Substitutions in a minibinder against a gammaproteobacterial transcriptional regulator

The starting design was an 85-residue, three-helix minibinder that sat with its second and third helices against a DNA-binding transcriptional regulator from Gammaproteobacteria. All structures and effects on binding described here were computed, not measured.

Target sequence: MKRRSIEPRQPRTQTEESLCRALLSMRTVAEMRDFLRDLCTPAEVEALVDRWSVVPHLLTATPYREIHELTAVSITTIGRVARYLNQGNGGYLAAVARAQHARKPRRAIGASREQGNALRVTNTSAKPIRPRRSPEVRA

Starting binder: SPFDFEAARREIRRLLREIRRLYREHDFQARLAERFARVQAKIRAFNQSSYTPAEAARILKQIIRKLQVMVVGANYSIAQAAAAQ

Co-folded model of the target and the binder:
């Protein structure tokens, strides 16, 4: 808990919700990046990026030492992310699931209603431009 | 409101069916299959009457989260394999 000379007038839950609404108002990656860079120090941005970069590797059960080698993220941080992925609030799962569904056209209603809360995505956001494959080098 | 044990069990059964479907239809790494086997063993060993309601709820929530991680992980692996084409 922060040391303060005075206390905030609003409850923390209200100010936290206000920040969440600001985050939700961003419409592009560029807008979100600008907001995070204004809101955070460079070190805070780096820590957020580090934690996020670990999530896909944990989802595929990559061993911690291999994750460290791939990402340069400390074993301690990897362990913390794993704990929150498995025992936290479900935010990591929701974010990954939404990215997965945003890449697919919407299917007929009867085909895709089996997923749980953390995995359910109804987002119809604009499709990202798919990068072209790198040119192949013949063996 | 009180924890709904029957809803939790239904969700576990649903997630197990989804994981089995994904594993049947796609290739996946051996360590994912090992993780699934361990969670299935935990589910089979679970005896609700051995715990207080609060303890049982906590364990079932943990099991549900583990299965959710596995569904998301399986779908992520499928998407990664498709992108490598």
């Amino acid at each position: 808990m922060k040391r303060r000379s005075i206390e905030p007038r609003q409850p923390r839950t209200q100010t936290e919700e206000s920040l969440c609404r600001a985050l939700l108002s961003m419409r592009t990656v560029a807008e979100m990046r600008d907001f995070l860079r204004d809101l955070c120090t460079p070190a805070e941005v780096e820590a957020l990026v580090d934690r996020w970069s670990v999530v896909p590797h944990l989802l595929t059960a990559t061993p911690y030492r291999e994750i460290h080698e791939l990402t340069a993220v400390s074993i301690t941080t990897i362990g913390r992310v794993a704990r929150y992925l498995n025992q936290g609030n479900g935010g990591y799962l929701a974010a990954v699931a939404r990215a997965q569904h945003a890449r697919k056209p919407r299917r007929a209603i009867g085909a895709s209603r089996e997923q749980g809360n953390a995995l359910r995505v109804t987002n119809t956001s604009a499709k990202p431009i798919r990068p072209r494959r790198s040119p192949e080098v013949r063996a | 409101s009180p924890f709904d044990f029957e809803a939790a069990r239904r969700e576990i059964r649903r997630l197990l069916r989804e994981i089995r479907r994904l594993y049947r239809e796609h290739d996946f790494q051996a360590r994912l299959a090992e993780r699934f086997a361990r969670v299935q063993a935990k589910i089979r060993a679970f005896n609700q009457s051995s715990y207080t309601p609060a303890e049982a709820a906590r364990i079932l929530k943990q099991i549900i989260r583990k299965l959710q991680v596995m569904v998301v992980g399986a779908n992520y692996s499928i998407a990664q394999a498709a992108a490598a084409q």

On the binder's third helix, V69, V72 and Y76 covered a largely hydrophobic target surface formed by P56, L59, T60, L85, L93 and V96, and R65 hydrogen-bonded to the backbone of target G88. From the second helix, R31 and R35 bonded to the target backbone at A61 and L58, while L32 rested on target T60 and A61. Each round was compared with the parent, the best design up to that point.

Round 1 made G73->F, where the binder's glycine had grazed target L59 and T60. When this was modeled, the complex was severely destabilized. No reliable placement emerged, suggesting that the helix lay too close to the target to admit a ring.

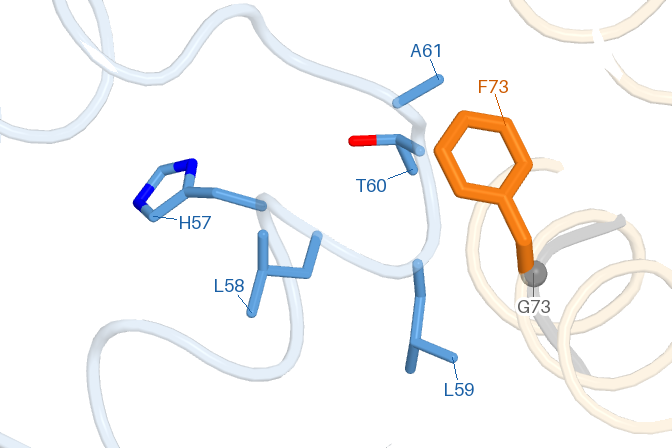
G73->F overlaid near target L59 and T60, with the old side chain gray, the new one orange and target residues blue. Dashes in these pictures mark polar contacts in a single prediction; the text counts only contacts that most of the models share.

Round 2 made V69->I, where the valine had touched target L85 and L93. Predicted affinity rose, and this became the parent. The binder resettled, with isoleucine also reaching target L59 and N86 and binder R65 gaining a hydrogen bond to the backbone of target L85. The extra carbon probably filled hydrophobic space that valine had left open.

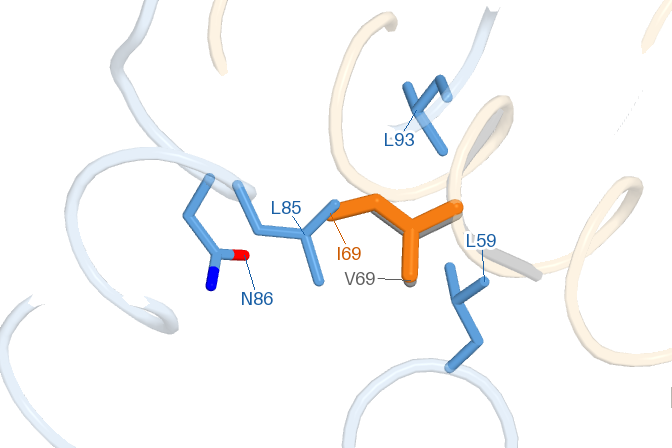
V69->I overlaid among target L59, L85, N86 and L93.

Round 3 combined Y23->F and V39->I, neither at a position in regular contact with the target. The variant was predicted to be tighter than the parent and replaced it. The binder moved, but neither new residue engaged the target, so the contacts did not explain the gain.

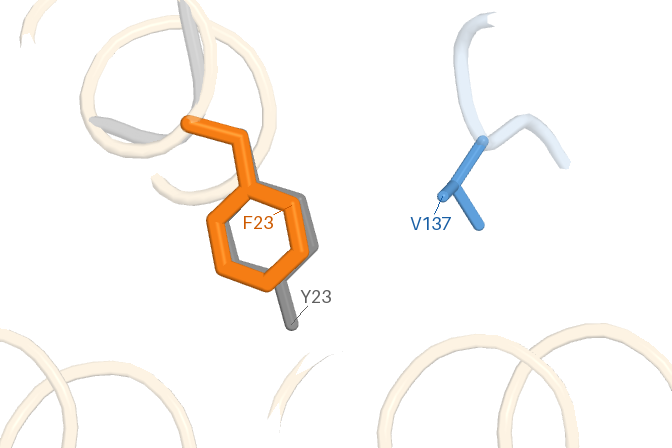
Y23->F overlaid, with target V137.

Round 4 made D27->L, G73->A and Y76->F. Binder D27 had no lasting partner, G73 skimmed target L59 and T60, and Y76 lay against target P56. The result was a steep decline in predicted binding, with no dependable pose. Crowding at position 73 would fit round 1, though either other substitution could have contributed.

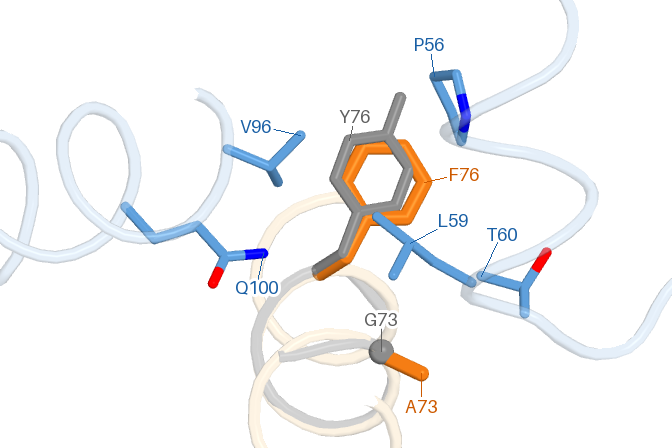
Y76->F and G73->A overlaid near target P56, L59 and T60.

Round 5 paired I69->W with V72->N. The isoleucine had contacted target L85, N86 and L93; the valine had contacted target L59, L93 and V96, its backbone bonding to target Q100. The modeled complex was greatly destabilized and could not be placed with confidence. A bulky ring and a polar amide both seemed ill suited to this leucine-rich patch, but their effects were not separated.

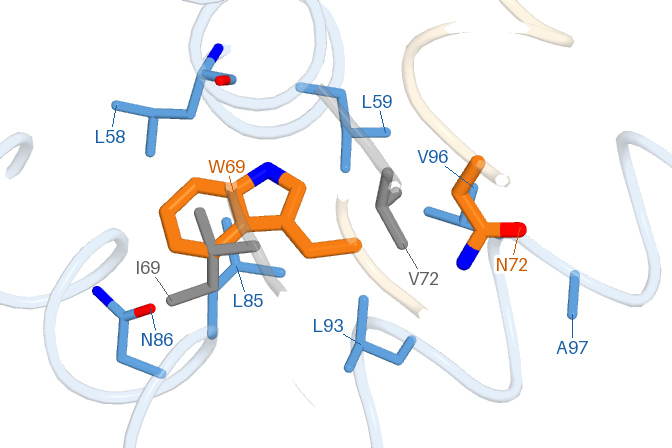
I69->W and V72->N among target L59, L85, L93 and V96.

Round 6 made E6->D, F46->Y, S50->T and M70->Q, all at positions without a stable target contact. Computed affinity increased, and all four were kept. In the adjusted pose, binder Y46, I43 and N47 met I129 in the target's C-terminal stretch. This added patch may have helped, although no single substitution could be credited.

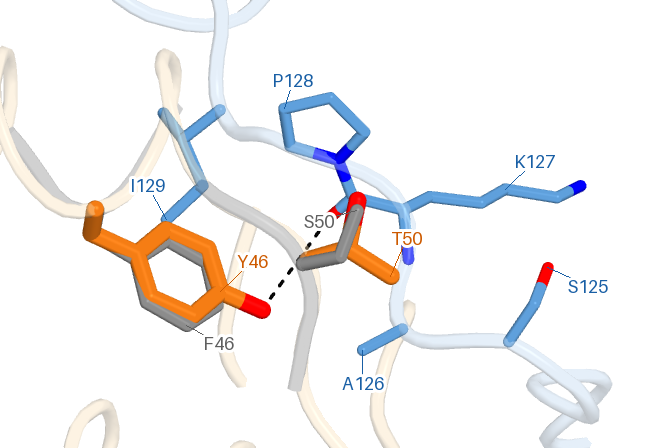
F46->Y and S50->T overlaid near target residues S125 to I129.

Round 7 made D6->E, at a position not engaging the target, and I69->V, where isoleucine touched target L85, N86 and L93. The variant was predicted to be looser than the parent. Valine no longer reached target N86, and as the binder shifted, its N47 left target I129. The shorter side chain at 69 was the likelier cause, given round 2.

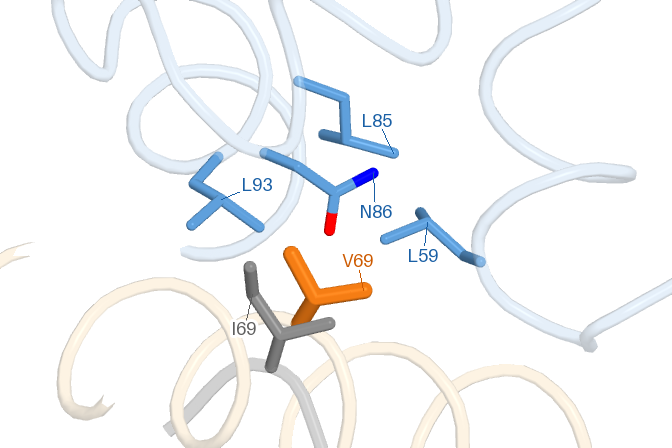
I69->V beside target L59, L85, N86 and L93.

Round 8 made I69->V alone, shortening the same residue against target L85, N86 and L93. Predicted binding declined. The contact with target N86 again disappeared, and binder Y46 and N47 both left target I129. This substitution was therefore sufficient for a loss, apparently affecting how the whole binder sat.

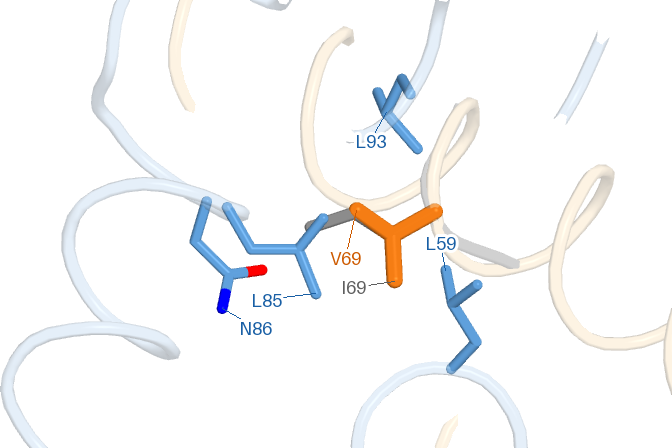
I69->V overlaid at target L59, L85, N86 and L93.

Round 9 made D4->N, L16->K, L32->W and R65->L. Binder D4 had touched target L119, L16 had no regular partner, and L32 lay on target T60. Binder R65 had touched target N86 and bonded to the target backbone at L85 and G88. In the model, the complex was sharply destabilized. Binder W32 still met target T60 and K16 brushed target V137 and R138, but N4 lost its partner and Y76 left target T60. Binder L65 retained target N86 without the hydrogen bonds, which leucine's side chain cannot make, a plausible part of the loss.

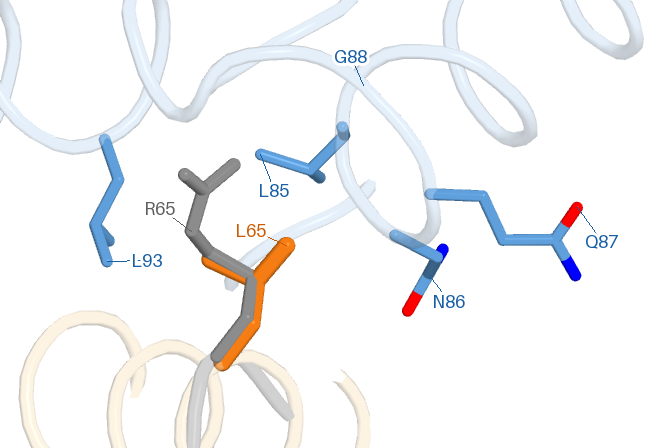
R65->L overlaid near target L85, N86 and G88.

Round 10 made A7->Q, I12->R, R13->Y and A56->E. Of these binder residues, only I12 had a consistent contact, with target I129. Expected affinity fell steeply, and no credible pose remained. Putting a charge into that hydrophobic contact may have hurt, as might a disturbance of the binder's own fold.

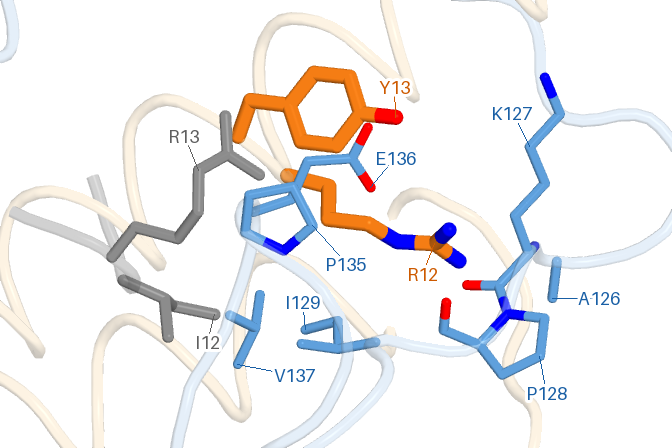
I12->R and R13->Y overlaid near target I129 and P135 to V137.

Round 11 made F5->M, R35->F and I69->F. Binder F5 had no fixed partner, R35 touched target A61 and bonded to the target backbone at L58 and L59, and I69 met target L85, N86 and L93. The variant was predicted to be far looser than the parent, and its placement was uncertain. Lost hydrogen bonds at 35 and excess bulk at 69 were both reasonable explanations.

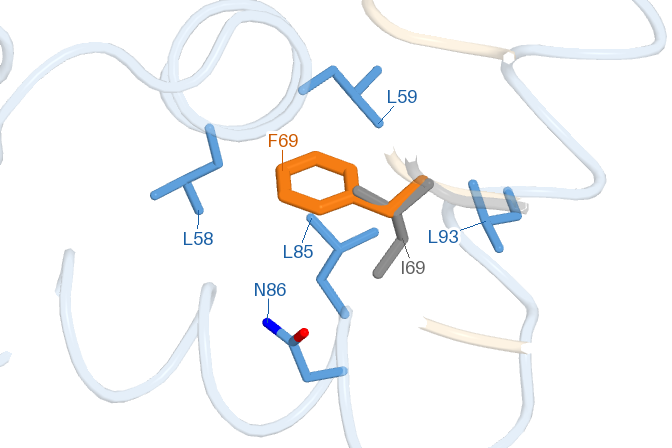
I69->F overlaid among target L58, L59, L85, N86 and L93.

Round 12 combined Q29->E and A45->R, both at positions not engaging the target, with I69->V at target L85, N86 and L93. Computed binding declined. The new charges found no partners, valine fell short of target N86, and binder I43, Y46 and N47 all left target I129. The valine alone could have accounted for this, as in round 8.

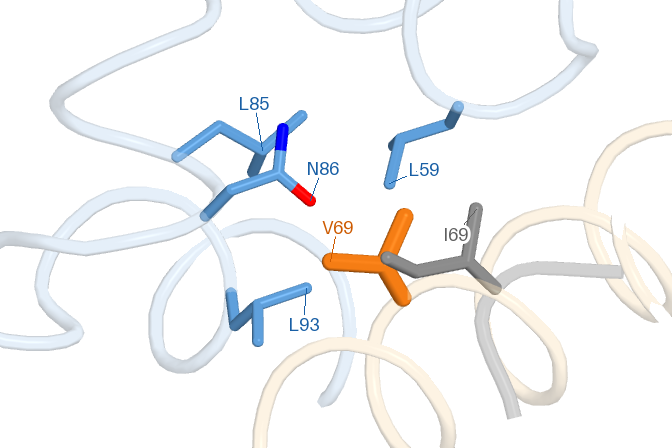
I69->V next to target L59, L85, N86 and L93.

Round 13 made R14->T, R35->W, R44->W and I69->M. Binder R14 had grazed target I109, and R44 had no regular partner. Binder R35 held the target backbone at L58 and L59, and I69 lay against target L85, N86 and L93. Modeling showed a heavily destabilized complex. Methionine kept isoleucine's partners and added target L59, and binder K66 bonded to target N86. However, W35 touched target L59 and A61 without hydrogen bonds, and binder Y46, V72 and Y76 lost target I129, L59 and T60, respectively. The new contacts apparently did not make up for those lost.

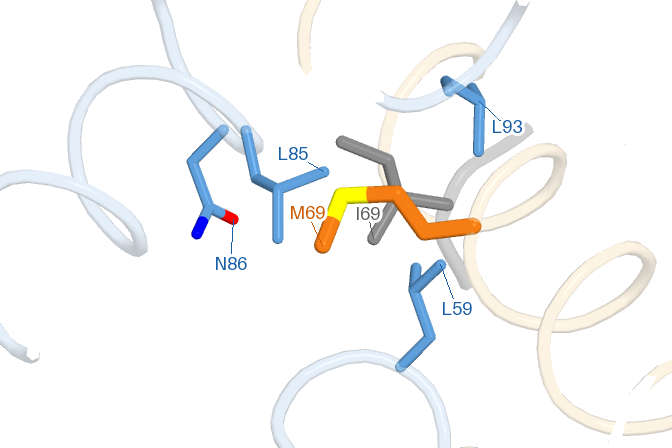
I69->M among target L59, L85, N86 and L93.

Round 14 paired D6->E, at a noncontacting position, with G73->S, where glycine lightly touched target L59 and T60. Predicted affinity dropped sharply. Serine hydrogen-bonded to the backbone of target L59, and binder Y76 also reached that leucine, but binder R31 left target T62, and binder I43 and Y46 left target I129. Even a small side chain at 73 may have displaced the binder, although serine was not tested alone.

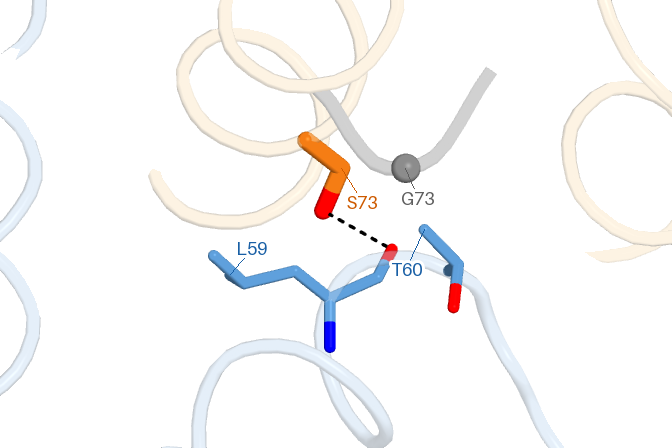
G73->S beside target L59 and T60.

Round 15 made A30->E, S49->G and S77->A. Only binder S77 had touched the target, lightly, at T60. The variant was predicted to be tighter and became the parent. After some repositioning, binder E30 brushed target L119, G49 brushed target R132, and A77 still skimmed target T60. Such faint contacts offered no clear explanation.

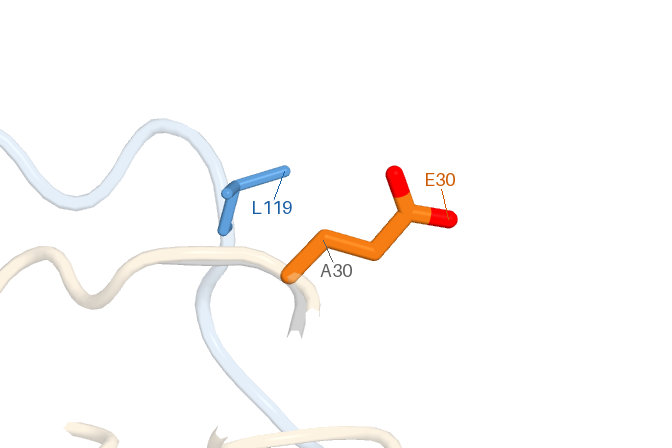
A30->E overlaid near target L119.

Round 16 made R9->Y, F23->Y and I69->V. In this parent, binder R9 touched target P131, F23 touched target V121, and I69 touched target L85, N86 and L93. A large decline in predicted binding followed. Binder Y9 met target I129 instead, Y23 lost target V121, and V69 lost target N86. The drop exceeded that for valine alone in the earlier parent, suggesting that one or both tyrosines added to it.

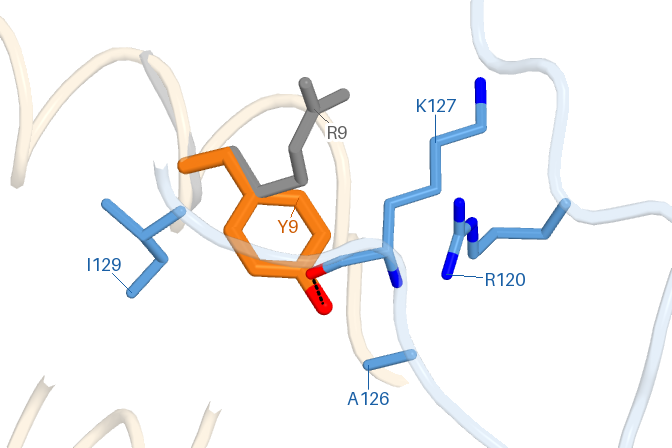
R9->Y overlaid near target R120, A126, K127 and I129.

Round 17 made I12->M, R24->I and D27->K. Binder I12 had touched target I129, and the backbone of binder R24 had bonded to target N117 and R120. Binder D27 had lain on target G116 and A118 and bonded to the target backbone at N117 and A118. The modeled complex was essentially unaffected in stability, and the parent was retained. All those contacts vanished, as did that of binder R31 with target T62, while I24 merely brushed target L119. The lost contacts may thus have contributed little.

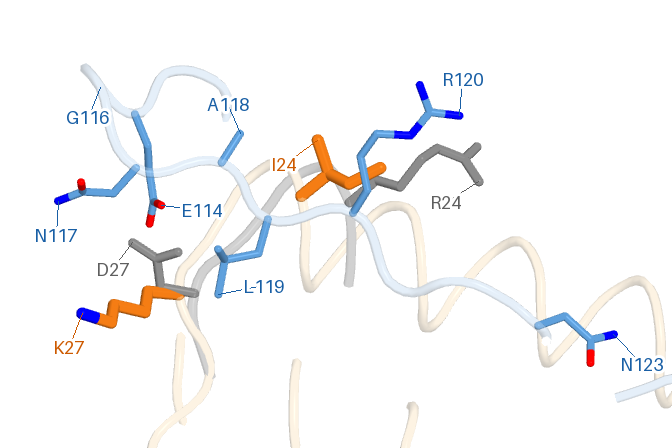
D27->K and R24->I near target G116, N117, A118, L119 and R120.

The best design overall came from round 15 and carried E6->D, Y23->F, A30->E, V39->I, F46->Y, S49->G, S50->T, V69->I, M70->Q and S77->A. It was predicted to bind far better than the start, with a confidently modeled interface.

Final binder: SPFDFDAARREIRRLLREIRRLFREHDFQERLAERFARIQAKIRAYNQGTYTPAEAARILKQIIRKLQIQVVGANYAIAQAAAAQ

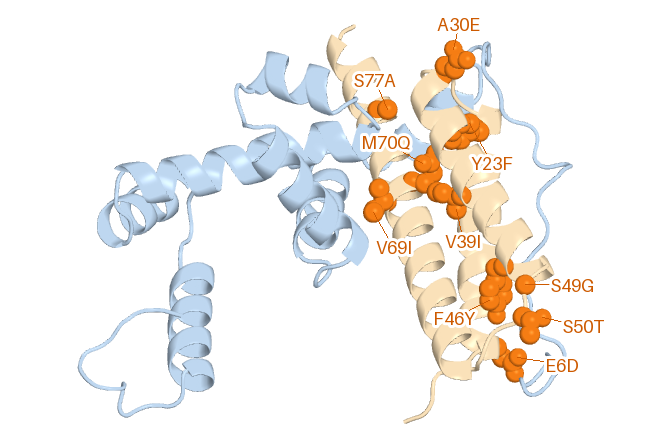
The final complex, with the target pale blue, the binder pale orange and side chains that differ from the start as orange spheres.

The predictions favored a binder whose third helix fitted closely against the target's hydrophobic surface. The clearest preferences, each supported by a lone substitution, were isoleucine over valine at binder position 69, against target L85, N86 and L93, and glycine over phenylalanine at 73, opposite target L59 and T60. Combined substitutions gave weaker evidence for keeping a small hydrophobic residue at binder 72, tyrosine at 76, and arginines at 35 and 65 to hydrogen-bond to the target backbone. Binder L32 on target T60 and a salt bridge from binder R31 to target E66 bordered this surface.

Contacts with the target's C-terminal loops were less certain. Binder F23 and F36 met target V121, and binder I12, I43 and N47 met target I129, but these contacts varied between models, and those at binder 12, 24 and 27 could be lost together at no clear cost. The predictions argued for avoiding any side chain at 73, an aromatic at 69, a polar residue at 72, and hydrophobic replacements for the arginines at 35 and 65, bearing in mind that most of these were tested only in combination.